The starting design was a 90-residue helical minibinder against an ADF-H domain-containing protein from Nematostella vectensis.

Target sequence: MAGLNIKSDVTDGWNEIKMVASGLRYTIFKMDEKKENVVMEKKKMITECCHDDVLDDLPTDEPRYVALNLDYKNEEGAERSKLVLIFWCPDNCGIKNKMVSAATFKEVMKKCPGGAKCLEIQDRFDLSFEALKEKLKNVK

Starting design: MLSEEQKEILRFLLSKMSKEERREWVEDIREGIEWLRRKGFSSVDIREAAKNVFKAFFREKYKDFDEFPEDFSDEDFEELIIFLEKLVRQ

In silico complex, binder last:
Amino acid sequence: MAGLNIKSDVTDGWNEIKMVASGLRYTIFKMDEKKENVVMEKKKMITECCHDDVLDDLPTDEPRYVALNLDYKNEEGAERSKLVLIFWCPDNCGIKNKMVSAATFKEVMKKCPGGAKCLEIQDRFDLSFEALKEKLKNVK
Amino acid sequence: MLSEEQKEILRFLLSKMSKEERREWVEDIREGIEWLRRKGFSSVDIREAAKNVFKAFFREKYKDFDEFPEDFSDEDFEELIIFLEKLVRQ
Repeated sequence: MAGLNIKSDVTDGWNEIKMVASGLRYTIFKMDEKKENVVMEKKKMITECCHDDVLDDLPTDEPRYVALNLDYKNEEGAERSKLVLIFWCPDNCGIKNKMVSAATFKEVMKKCPGGAKCLEIQDRFDLSFEALKEKLKNVK
Repeated sequence: MLSEEQKEILRFLLSKMSKEERREWVEDIREGIEWLRRKGFSSVDIREAAKNVFKAFFREKYKDFDEFPEDFSDEDFEELIIFLEKLVRQ
């Protein structure tokens, strides 16, 4: 099996947020300092935060992986919920971090199956609620 | 395959870096590739990871450069690496 060890708290967290009844808004996974494992860093309940609070939980110069429930109304006014798996890789990450985290995202996607929309994001403005909703609107 | 226009953009962007900066940049990429190989990543995975570095480099140095080809082949990766090494040695 290639790459970093995806720890059980990551796969457990993914299986949890996939369940609507969990009440989770987002979970954040990270590579550990030695780049040997991917681990759960944080999770937030819908009752604890609003969408844009994820921006405060992401470093400006380090990669992260985010599983996030996006709750919105479609063009017809119907309530929709989309699970998004996000590779947060800001442009000011070091070159090795960019390469390692990008390759590792493929392994994270394999361990987090279930039809989530996968996005790569480099800019904090692209993580706002409206920016994500727009990205999902263009993905049919 | 990189177009001649894309190669000219690369030459321009790299010309804005010092010789030392270019050397360090290539060395960091090589170290990343070596690390990924030691961890058992396939050549396809390593190429895709390197592609993210090149996209970030173009965004940083040339804000309007969103034209990096999405169908980036093994031959395109090899060509780009050879091209970059030639420019760094200058």

The binder laid its second and third helices against the target helix spanning I95 to E107. Binder W25, D28, W35, L36, A49 and V53 covered a largely hydrophobic patch formed by target I95, M99, V100 and A103. Binder K39 and F41 met the target's N-terminus at G3, while binder D45 and R59 made salt bridges to target K106 and D91.

All structures and binding effects here were computed, not measured in a lab. Each design was built from the best one so far, called the reference, and compared with it.

## Design 1

Our model estimated that D45Q with A56D left binding about the same. Q45 traded the salt bridge to target K106 for a hydrogen bond to target E107, relieving a like-charge approach, while D56 lost alanine's packing on target K98. Gains and losses may have cancelled, and the reference stayed.

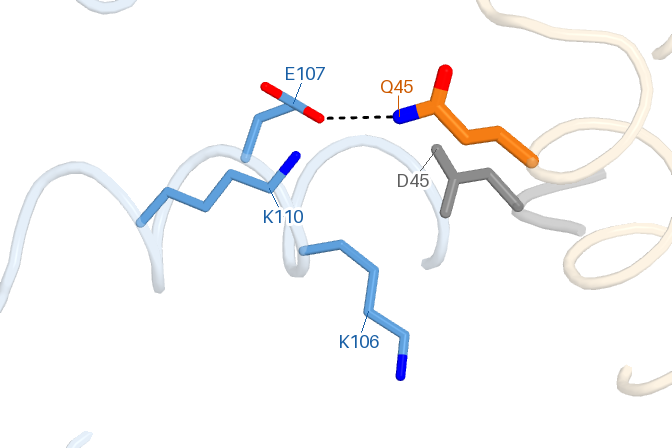
D45Q near target K106, E107 and K110, with the old side chain gray, the new one orange and target residues blue. Dashes in these pictures mark polar contacts in a single prediction; the text goes by what most predictions agree on, which may be fewer bonds.

## Design 2

Per the model, D28G with D45E probably lowered affinity sharply. No reliable pose emerged. D28 had rested on target I95, and glycine both removes that side chain and tends to destabilize helices. E45 kept its charge with a longer reach, so glycine seemed the likelier cause.

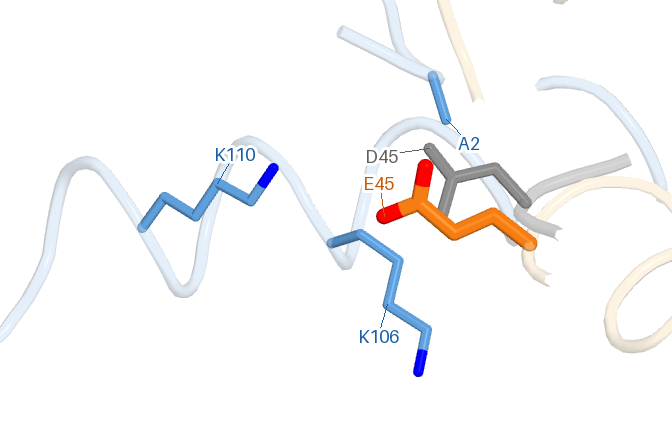
D45E beside target A2, K106 and K110.

## Design 3

The G32Y/I46Y variant was a drop, predicted to bind far worse. Binder G32 had grazed target K96 and M99, and binder I46 had grazed M99. The complex could no longer be placed with confidence, perhaps because two tyrosines overfilled the space around that methionine.

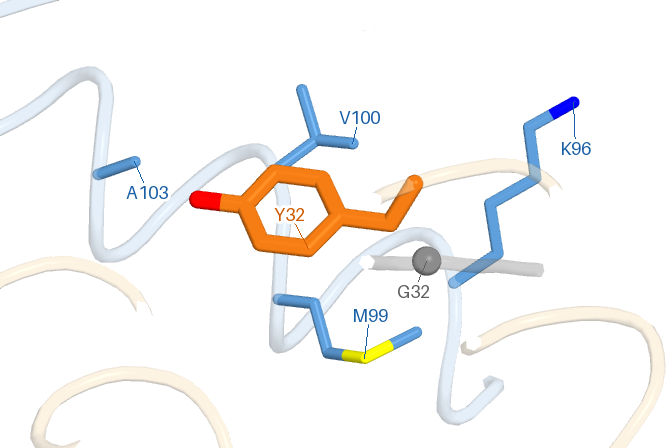
G32Y facing target K96, M99, V100 and A103.

## Design 4

Variant I33V/F41K, modelled against the target, showed a large loss in affinity and no dependable pose. I33 had only brushed target M99, but F41 had packed on target G3 and A103. Putting a charge in place of that ring was plausibly the costlier substitution.

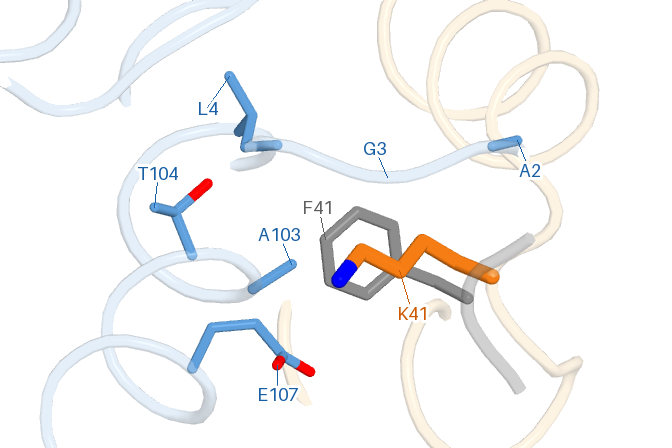
F41K among target G3, L4, A103 and E107.

## Design 5

Following F41S and A49W, the binder was predicted to bind much more weakly, and its placement became uncertain. Serine removed the ring at position 41, while tryptophan needed room where A49 had sat close against target M99 and A103. Either a cavity or crowding could explain it.

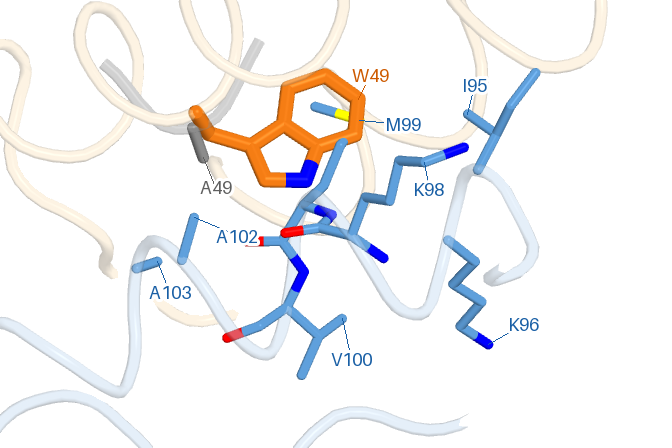
A49W laid onto the earlier pose, near target M99, A102 and A103.

## Design 6

Our model estimated that I33M with L36V made little difference to binding. L36 had packed on target M99, V100 and A103, whereas the shorter valine just reached A103. M33 now packed on target M99, and binder E31 gained a salt bridge to target K96, possibly compensating. The reference was unchanged.

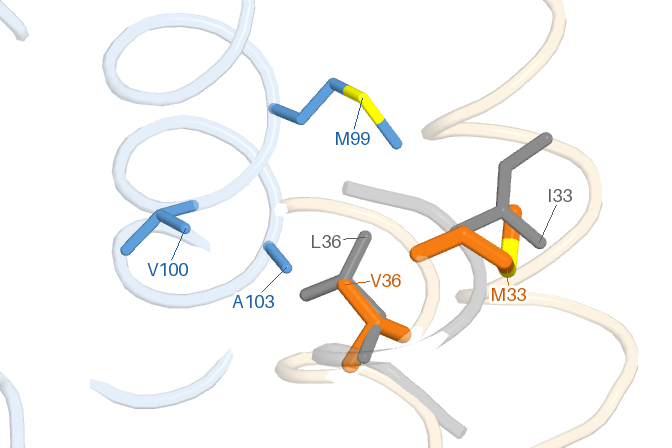
L36V and I33M beside target M99, V100 and A103.

## Design 7

Per the model, L36Y with K39L probably cut affinity severely, leaving no credible pose. Tyrosine may have been too bulky for leucine's place on the hydrophobic patch. K39 had hydrogen-bonded to target G3 through its backbone, which leucine could in principle also do.

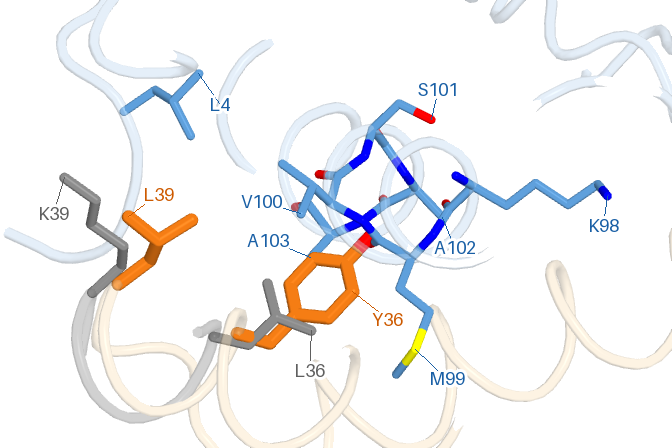
K39L and L36Y laid onto the earlier pose, near target L4, M99, V100 and A103.

## Design 8

The F41W/V53Y variant was predicted to bind worse and was dropped. W41 added target V100 to phenylalanine's contacts, and Y53 kept valine's packing on target I95, K98 and M99. However, binder L36 lost target V100 and A103, and binder K39 lost its backbone bond. The larger rings apparently displaced their neighbours.

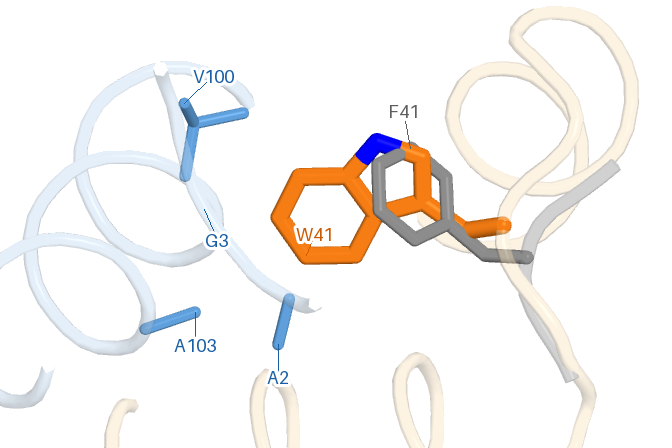
F41W near target G3, V100 and A103, with the old binder laid onto the new pose.

## Design 9

Variant L36Q/K39L/A49V/R59H came out with a large predicted loss in affinity and no trustworthy pose. Glutamine brought a polar group to the hydrophobic patch, valine added bulk near target A103, and histidine was unlikely to keep arginine's salt bridge to target D91. Their effects could not be separated from that of K39L.

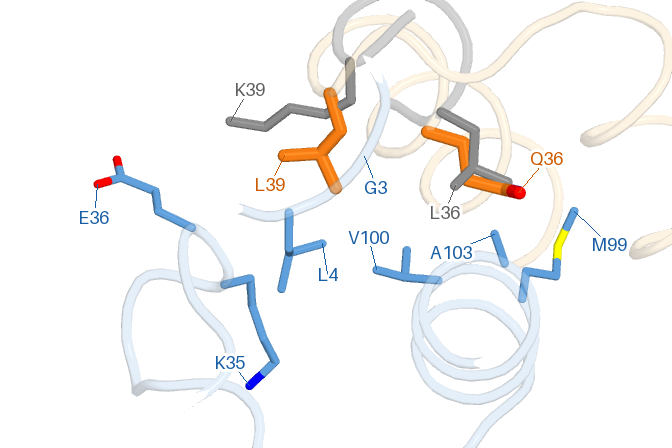
K39L and L36Q near target G3, L4, M99 and V100.

## Design 10

Following K39V and N52T, the binder was predicted to bind more strongly. V39 kept the backbone bond to target G3 and also packed against it. T52 kept asparagine's contact with target A102 and added K98. Binder W35 also gained a hydrogen bond to the backbone of target K35. Compact, less polar side chains seemed to suit these edges, and this became the reference.

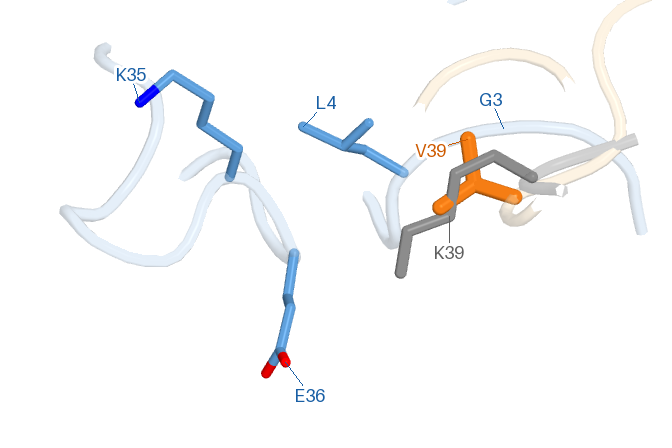
K39V beside target G3, L4, K35 and E36.

## Design 11

Our model estimated that G32A with W35F boosted binding. A32 packed on target K96 and M99, which glycine had only skimmed, and alanine also favors helix formation. F35 lost tryptophan's hydrogen bond and its contact with target E36, but still covered target K35, K96 and V100. The pair presumably fitted more snugly, and both were carried forward.

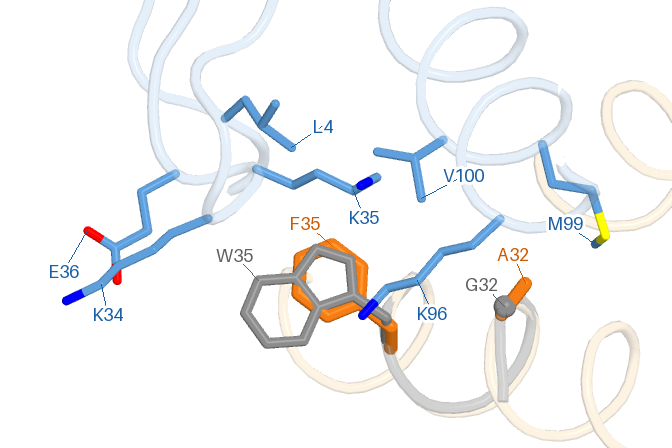
W35F and G32A against target K35, K96, M99 and V100.

## Design 12

Per the model, A32G with F35I probably lowered affinity. Without its methyl group, position 32 again made only glancing contact with target K96 and M99. I35 held target K96 and V100 but missed K35. Both substitutions thinned the packing, so either could have contributed.

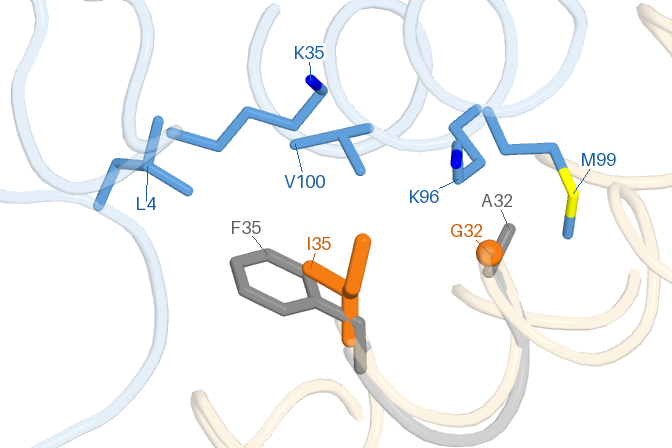
F35I and A32G near target K35, K96, M99 and V100.

## Design 13

The D28E/A32S/G40A/R59H variant was another drop, with far weaker predicted binding and no settled pose. Serine put a hydroxyl beside target M99, and histidine again replaced the arginine paired with target D91. E28 lengthened a side chain resting on target I95, while A40 may have strained the loop near target A2.

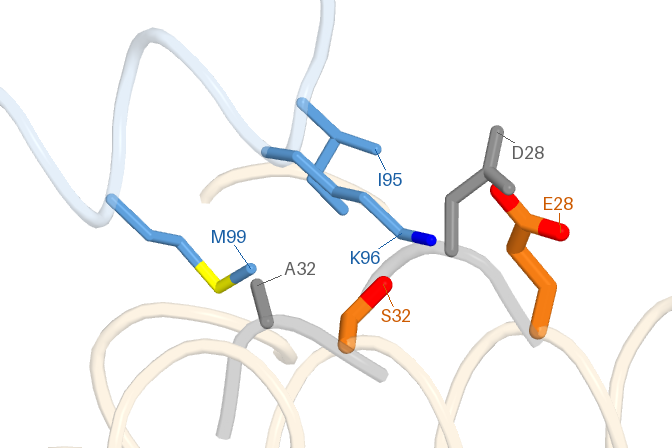
A32S and D28E near target I95, K96 and M99.

## Design 14

Variant I46F/A49F showed a steep loss in computed affinity, with no convincing placement. Both positions had faced target M99, and A49 had also touched target A103. Phenylalanine suited the hydrophobic chemistry, but two rings probably left the helices unable to approach closely.

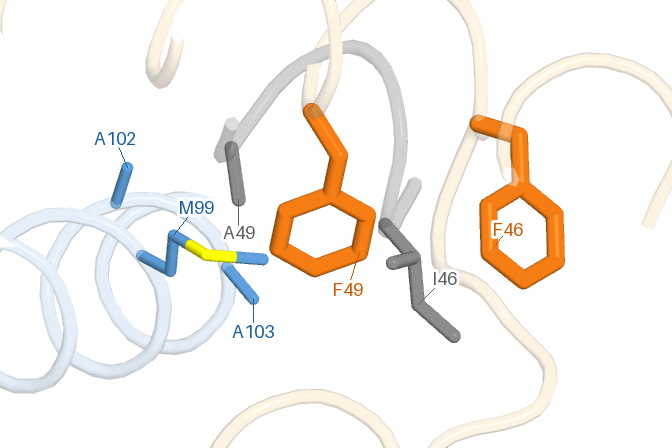
A49F and I46F facing target M99, A102 and A103.

## Design 15

Following A32V, L36Y, A56V and R59L, the binder was expected to bind far more weakly, and no clear pose formed. The first three added bulk at existing contacts, including that of binder A56 with target D91 and K98. L59 could not form a salt bridge. Crowding was a plausible cause, though unproven.

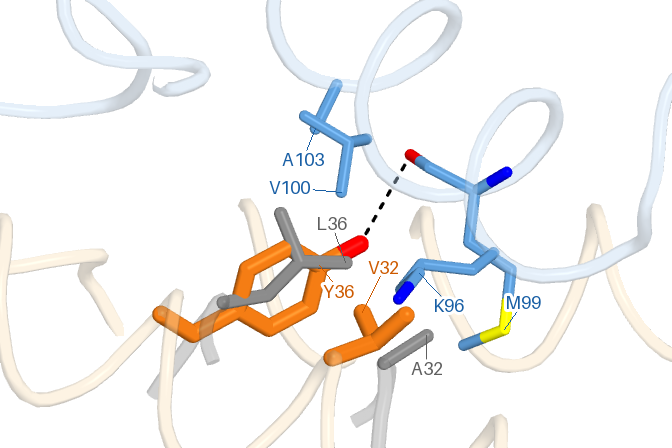
L36Y and A32V near target K96, M99, V100 and A103.

## Design 16

Our model estimated that Q6V, V39L, F57I and E60Q together boosted binding, making this the new reference. L39 preserved valine's backbone bond and packing with target G3, so leucine was tolerated here, pointing to the accompanying substitutions in designs 7 and 9. Q60 packed on target D91, where glutamate had made no steady contact and would likely be repelled. I57 lightly touched target I95 and K98, and V6 stayed off the interface.

Elsewhere, binder I29 gained target M99 and binder E31 paired with target K96, while binder D28, F35 and L36 lost some packing. No single substitution could be credited.

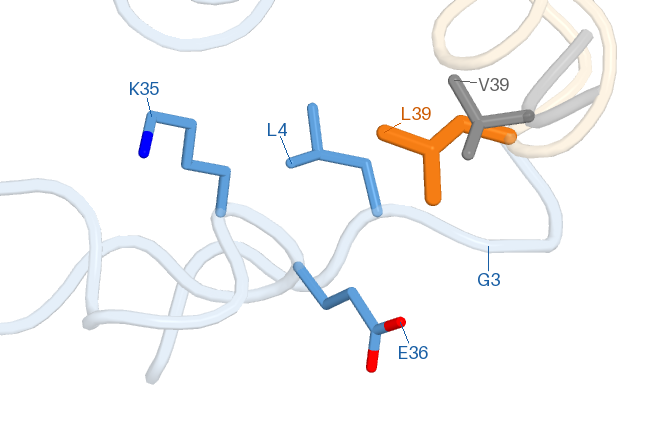
V39L beside target G3, L4, K35 and E36.

## Design 17

Per the model, D28G, I29T, V53G and E70K probably reduced affinity greatly. I29 had packed on target I95 and M99, and V53 on target K98 and M99. The binder shifted to a different pose in which G28, T29 and G53 only grazed the target, likely because its hydrophobic grip was gone. Position 70 made no steady contact either way.

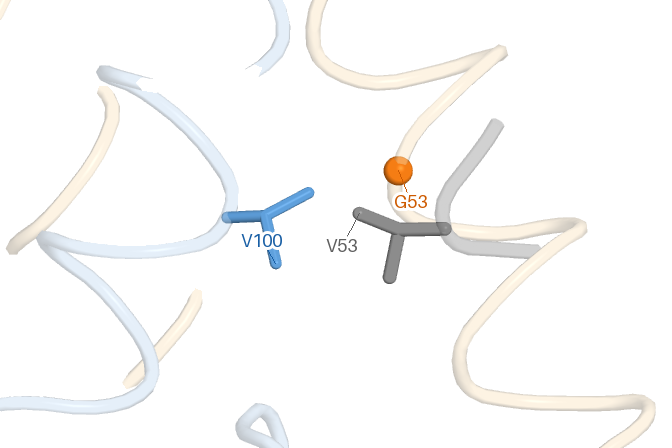
V53G near target V100, with the old binder laid onto the new pose.

## Design 18

The W25Y/A32F/L39E/I57Y variant was predicted to bind far worse, lacked a reliable pose and was dropped. Y25 offered a smaller ring to target I95, and F32 and Y57 added bulk near the target helix. E39 replaced the leucine on target G3 with a charge. Any of these might have disturbed the fit.

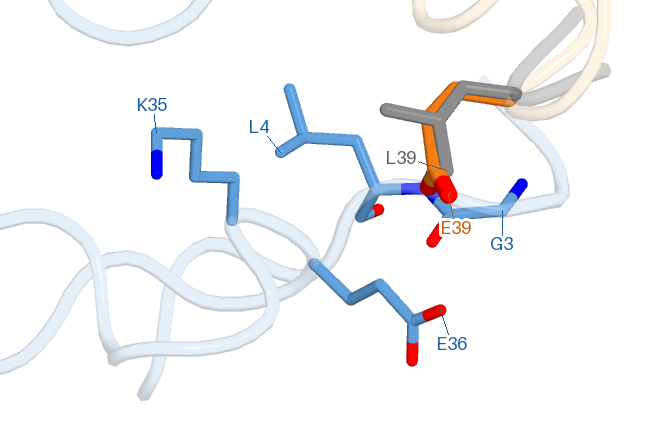
L39E laid onto the earlier pose, near target G3, L4, K35 and E36.

## The final design

Design 16 was the best overall, with a confidently modelled interface and far better predicted binding than the start. It carried Q6V, G32A, W35F, K39L, N52T, F57I and E60Q.

Final sequence: MLSEEVKEILRFLLSKMSKEERREWVEDIREAIEFLRRLGFSSVDIREAAKTVFKAIFRQKYKDFDEFPEDFSDEDFEELIIFLEKLVRQ

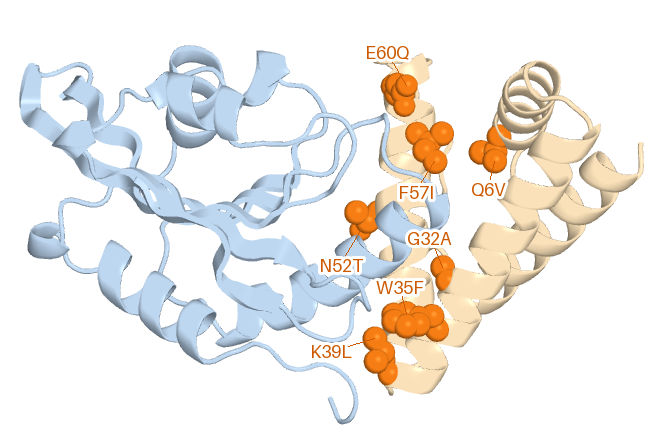
The final complex, with the target pale blue, the binder pale orange and side chains differing from the start as orange spheres.

## What this target wants

The predictions favored close hydrophobic packing along the target helix. Binder W25, I29 and V53 covered the stretch from target I95 to M99, while F35 and L36 covered target V100. Alanine suited binder positions 32 and 49, where the helices came close. By the target's N-terminus, the predictions favored phenylalanine at binder position 41 and valine or leucine at 39, with its backbone bond to target G3 intact.

Polar groups fitted around the rim, with binder E31 opposite target K96, T52 on target A102 and neutral Q60 beside target D91.

The predictions argued against bulky rings at binder positions 32, 36, 46 and 49, against lysine or serine at 41, and against glycine at 28 or 53. Because substitutions always came in groups, these were recurring or suggestive patterns rather than isolated effects.